Shaping a minibinder for a putative actinomycete deaminase

The target, a putative riboflavin/cytosine deaminase from Actinomycetes: MTSAGSPSPGGPPPGPDRDRYWLARAVELGRRCPPSSTAYSVGALIVAADGTPLAEGYSRAEEPHDHAEEVALRRLAARLDASAAGGDPGGGVDSGGGGDPGVGVDPAGATVYSSLEPCSARASRPWTCTELILAAGIGRVVFAWREPSLFVDCDGAERLAAAGVEVVEIPALAADVRAVNSHLPLG

The starting binder, 65 residues long: VKTEYEKLLEELRRYAEKNPKRRREFEYAKRIAEELDDESERRAYVSLYVDNARRAEAGLPPIDR

The binder's second and third helices lie across the target's W145–P148 loop and the stretch from E169 to R178. Its tail reaches past the target's T38–Y40 loop toward H67 and L116. Nothing here was made or assayed, so every structure and outcome is computed. Each mutant is compared with the working design, the best one up to that point.

1. Consider Y28M+I32L+S47V. Y28 rests against the target's R146 and hydrogen-bonds to its E169, I32 touches its P171, and S47 hydrogen-bonds to its R178. Does the mutant raise, lower or preserve predicted binding? It lowers it sharply, and no reliable bound structure emerges. Removing the hydroxyls at 28 and 47 may cost their hydrogen bonds, but no single change can be blamed.

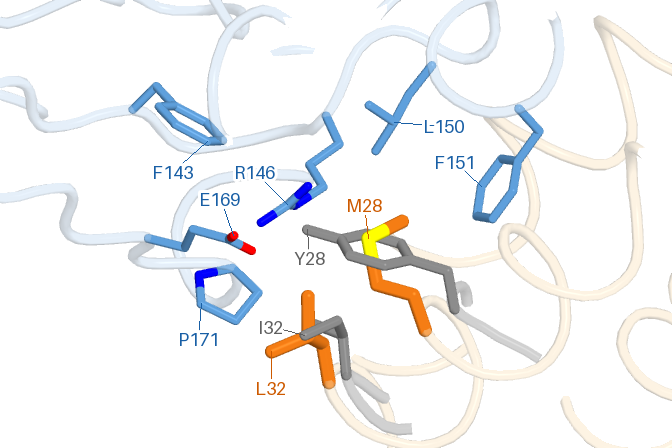
Y28M and I32L near the target's R146, E169 and P171, with old side chains gray, new ones orange and target residues blue. Dashes in these pictures mark polar contacts in a single prediction; the text goes by what most predictions agree on, which may be fewer bonds.

2. Does R65H strengthen the modelled hold on the target? R65 forms salt bridges with the target's E69 and E147, bonds to its E117 backbone, and touches its H67 and L116. Yes, predicted binding improves, and R65H joins the working design. Histidine gives up the salt bridges and backbone bond, but stays against H67 and L116 and hydrogen-bonds to E147. A compact ring may fit this pocket better than a long, charged chain.

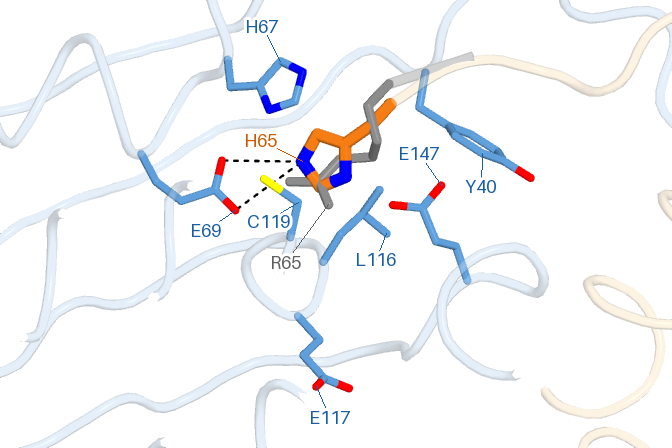
R65H among the target's H67, E69, L116 and E147.

3. Keep, cut or indifferent: what is the call on R24E+D51N+I63M+D64R? R24 contacts the target's F151, and D51 pairs with its R178. I63 nestles among the target's T38–Y40, L184 and L186, while D64 bonds backbone to backbone with T38 and Y40. Cut, because predicted binding falls steeply and the binder has no convincing placement. Two charges reverse and a salt bridge loses its acid, any of which could matter.

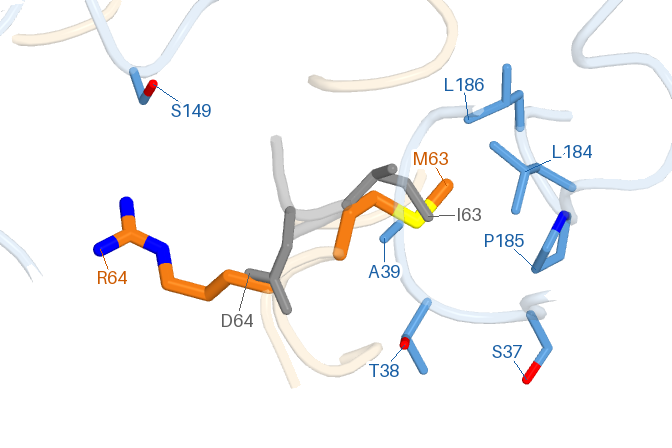
I63M and D64R, overlaid on the earlier pose, near the target's T38, A39, L184 and L186.

4. N52, in the third helix, hydrogen-bonds to the target's Y40 and touches its P148. How does N52P compare with the working design in predicted affinity? It falls far short. Proline keeps the P148 contact but loses the hydrogen bond, and the binder shifts, with R24, E41 and Y45 slipping off the target's F151, A172 and W145 respectively. Proline can bend a helix, which this version of the binder may accommodate poorly.

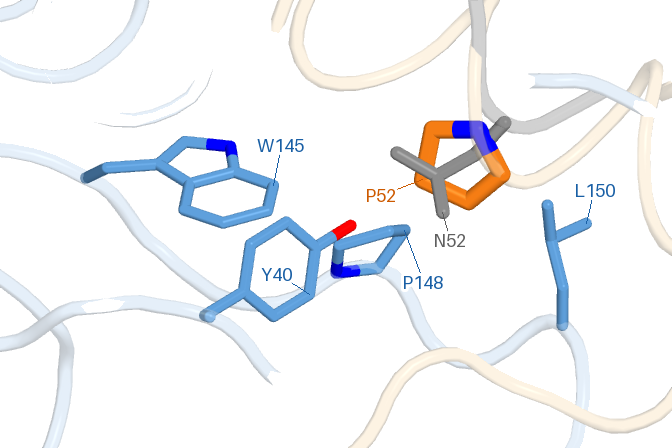
N52P beside the target's Y40 and P148.

5. Is E25K+Y45Q+Y49E expected to bind worse? E25 touches the target's P148 and F151. Both tyrosines lean on the target's W145, with Y45 bonding to its E169 and Y49 to its R146 backbone. Yes, the prediction is much worse, with no dependable complex. Replacing the aromatic rings with polar chains plausibly leaves W145 poorly covered, though the charge reversal at 25 could contribute.

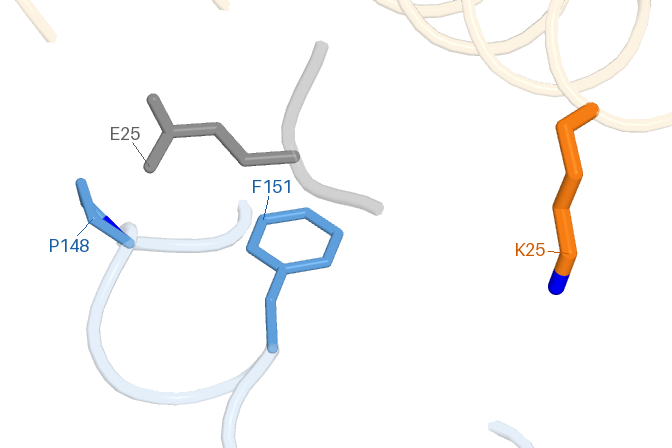
E25K, overlaid on the earlier pose, near the target's P148 and F151.

6. Should Y45L be avoided? Y45 spans the target's W145, P171 and A174 and hydrogen-bonds to its E169. Yes, computed binding drops a long way. Leucine reaches only A174, and the binder's R24 and Y49 also lose the target's F151. Hydrophobicity alone seems insufficient here, since leucine lacks tyrosine's reach, flat face and hydroxyl.

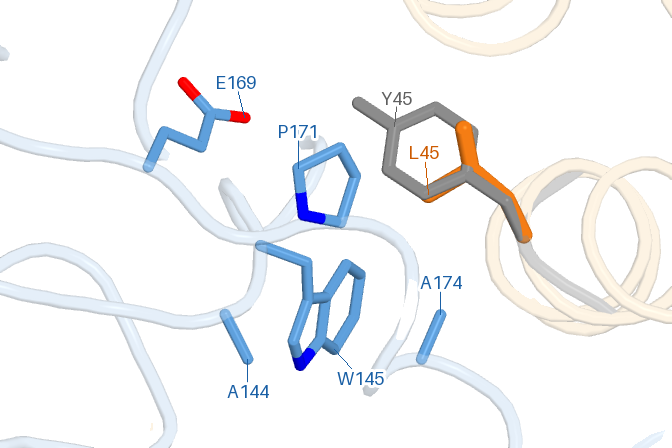
Y45L with the target's W145, E169, P171 and A174.

7. Consider L36F, where the leucine sits in a binder loop against the target's P171 and A172. Does predicted binding rise, fall or hold? It falls heavily, and the model finds no trustworthy pose. The ring may be too bulky for this spot, but there are no new contacts to confirm that.

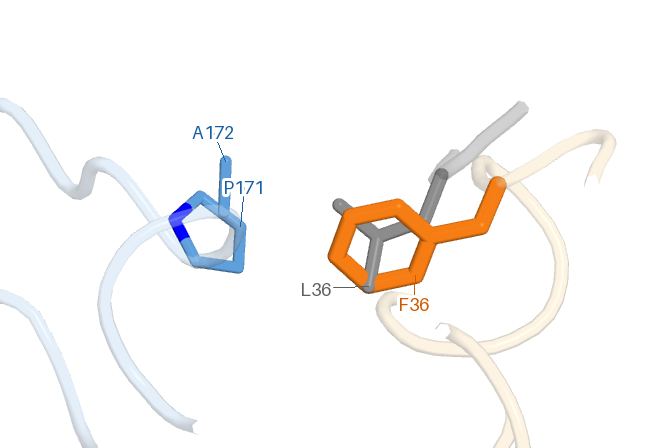
L36F next to the target's P171 and A172.

8. Does R22V+E25D+N52P strengthen predicted binding? R22 only grazes the target's P148, E25 touches its P148 and F151, and N52 bonds to its Y40. Yes, the prediction improves, and all three changes enter the working design. V22 meets the target's L150, and the shorter D25 hydrogen-bonds to its S149 side chain and the S149 and L150 backbone. P52 lies against the target's P148 and F151, while the binder's R24 leaves F151 and pairs with the target's D153. N52P did badly alone, so its effect evidently depends on its company, perhaps because the other changes reseat the binder on this loop.

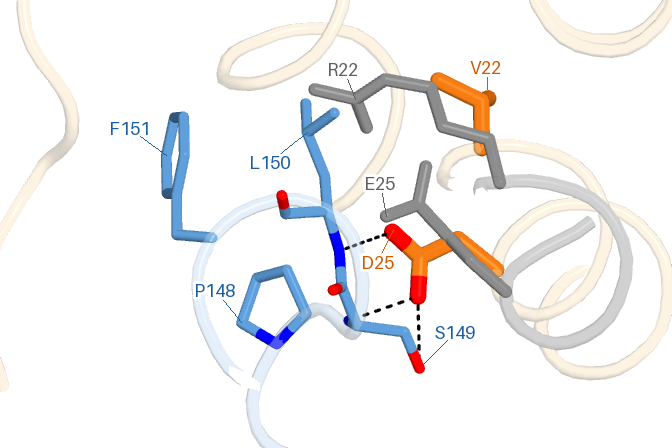
E25D and R22V along the target's P148, S149, L150 and F151.

9. What is the call on L48F+P52I+P62S? L48 sits among the target's W145, A174, V177 and R178, P52 touches its P148 and F151, and P62 also touches F151. Cut, as predicted binding worsens. F48 trades A174 for the target's L186, while I52 and S62 keep the old partners. The larger ring may sit awkwardly, or losing the prolines may reshape the backbone, and this mutant cannot separate the two.

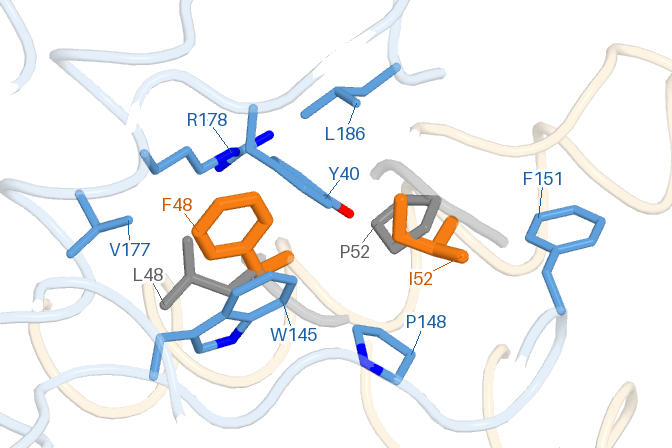
L48F and P52I near the target's W145, P148, F151, V177 and R178.

10. How does F26Y+R43A+A53V+E57D compare in predicted affinity? A53 brushes the target's L150, and the other three have no consistent target contact. It outperforms the working design and replaces it. The new side chains are no more engaged than the old ones. Elsewhere, the binder's R55 bonds to the target's S37 backbone and L60 meets its P185, while V22 loses L150 and R24 loses D153. A change in how the helices sit is possible, but the contacts do not explain the gain.

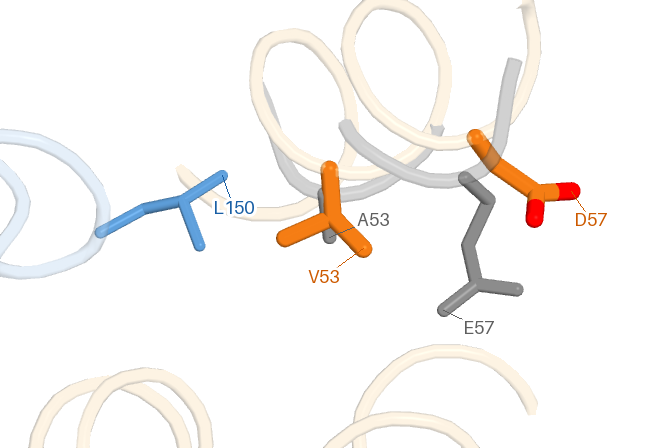
A53V and E57D with the target's L150.

11. Is S47Q+P62R+D64I predicted to bind worse? S47 touches the target's R178, P62 touches its F151, and D64 bonds through its backbone to the target's T38 and Y40. No, the prediction is about equal, and the working design stays. All those contacts survive, and R62 adds a hydrogen bond to the F151 backbone. Position 64 probably tolerates the swap because its hydrogen bonds do not use the side chain.

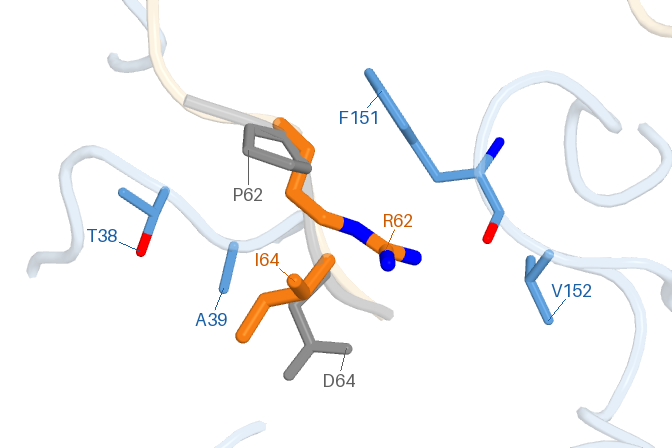
D64I and P62R near the target's T38, A39 and F151.

12. Should R24E+Y49R+R55Y be avoided? R24 now pairs with the target's E158 and bonds to its C154 backbone. Y49 covers the target's W145 and P148, and R55 bonds to the backbone of its S37 and P185. Yes, predicted binding plunges. E24 holds no lasting contact, R49 leaves W145 and P148 for the target's R146, and Y55 touches P185 and L186 without the hydrogen bonds. Each change gives something up, so the cause is unresolved.

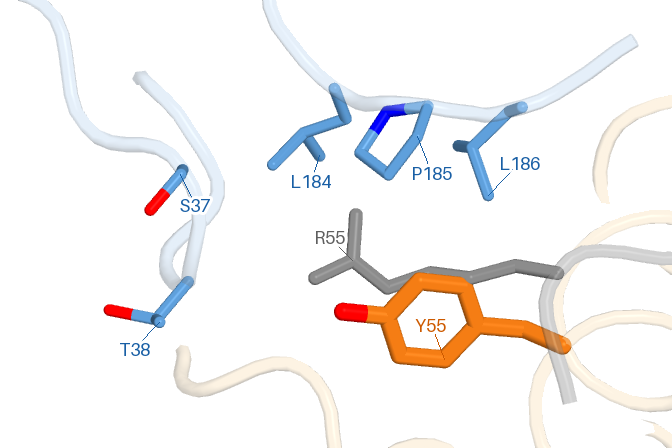
R55Y beside the target's S37, P185 and L186.

13. Consider L48I, at the leucine lodged among the target's W145, A174, V177 and R178. Does it raise, lower or preserve modelled binding? It lowers it greatly. Isoleucine keeps W145 and A174 but misses V177 and R178, and the binder's Y49 loses W145. The two side chains are the same size, so shape is the likely issue: isoleucine branches nearer the backbone and fills the hollow differently.

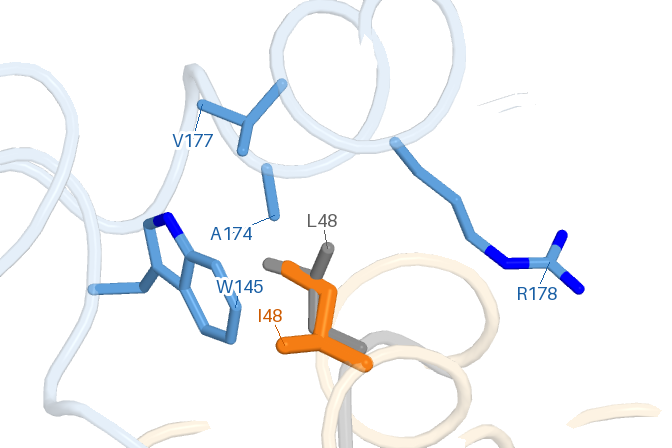
L48I among the target's W145, A174, V177 and R178.

14. Does D25H+Y45F+R55I+P62L tighten the predicted grip? D25 hydrogen-bonds to the target's S149, Y45 to its E169, and R55 to its S37 and P185, while P62 touches its F151. No, predicted binding weakens. F45 keeps the ring contacts but loses E169. H25 bonds to the target's P148 and S149 backbone but not the serine side chain, I55 merely touches P185, and L62 stays on F151. The lost hydrogen bonds are a plausible shared cause.

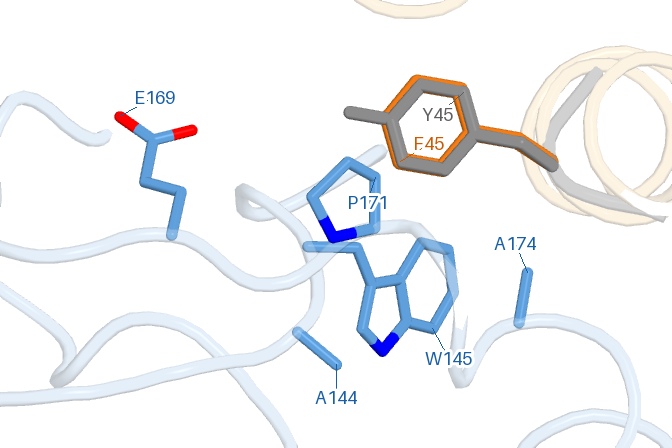
Y45F with the target's W145, E169, P171 and A174.

15. Keep, cut or indifferent on Y49R? Y49 lies against the target's W145 and P148 and bonds to its R146 backbone. Cut, since computed binding is far weaker. Arginine retains the backbone bond but abandons W145 and P148, settling against the likewise positive R146, and the binder's R24 loses its salt bridge to the target's E158. The ring's nonpolar contacts therefore seem important, and this change alone could account for the drop in mutant 12.

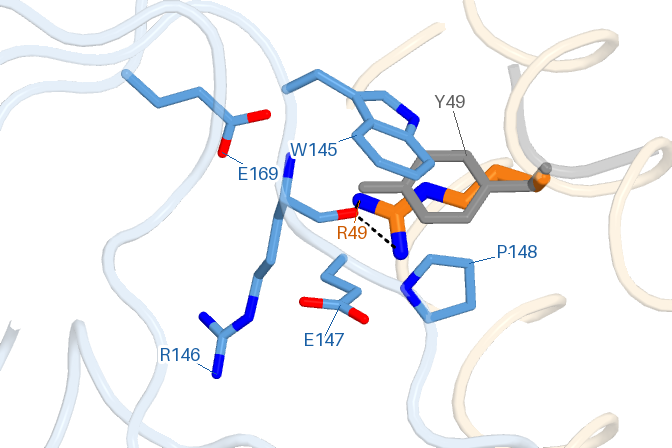
Y49R near the target's W145, R146 and P148.

The best design is mutant 10, which carries R22V+E25D+F26Y+R43A+N52P+A53V+E57D+R65H. It has a confidently modelled interface and is predicted to bind far better than the start.

Its sequence: VKTEYEKLLEELRRYAEKNPKVRRDYEYAKRIAEELDDESERAAYVSLYVDPVRRADAGLPPIDH

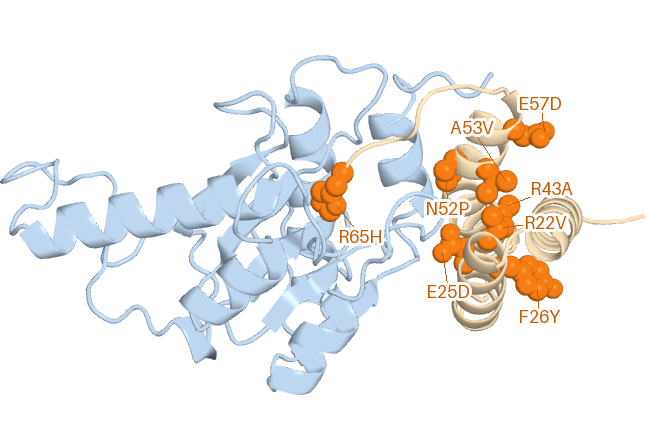
The final complex, with the target pale blue, the binder pale orange and side chains that differ from the start as orange spheres.

So what does this target want? The predictions favor a closely fitted hydrophobic center around its W145: tyrosine at binder position 45, reaching the target's E169, leucine at 48, and tyrosine at 49, covering the target's P148. They also favor leucine at 36 against the target's P171 and A172, and histidine over arginine at 65.

Other preferences come from grouped changes and are less certain. The better-predicted designs have D25 bonding to the target's S149, Y28 to its E169 and R55 to its backbone, with R24 and D51 facing opposite charges and I63 against the target's A39 and Y40. Positions 47, 62 and 64 appear to allow some variety.

The predictions argue against Y45L, L48I, Y49R and L36F, each costly on its own, and against proline at 52 without the accompanying changes at 22 and 25.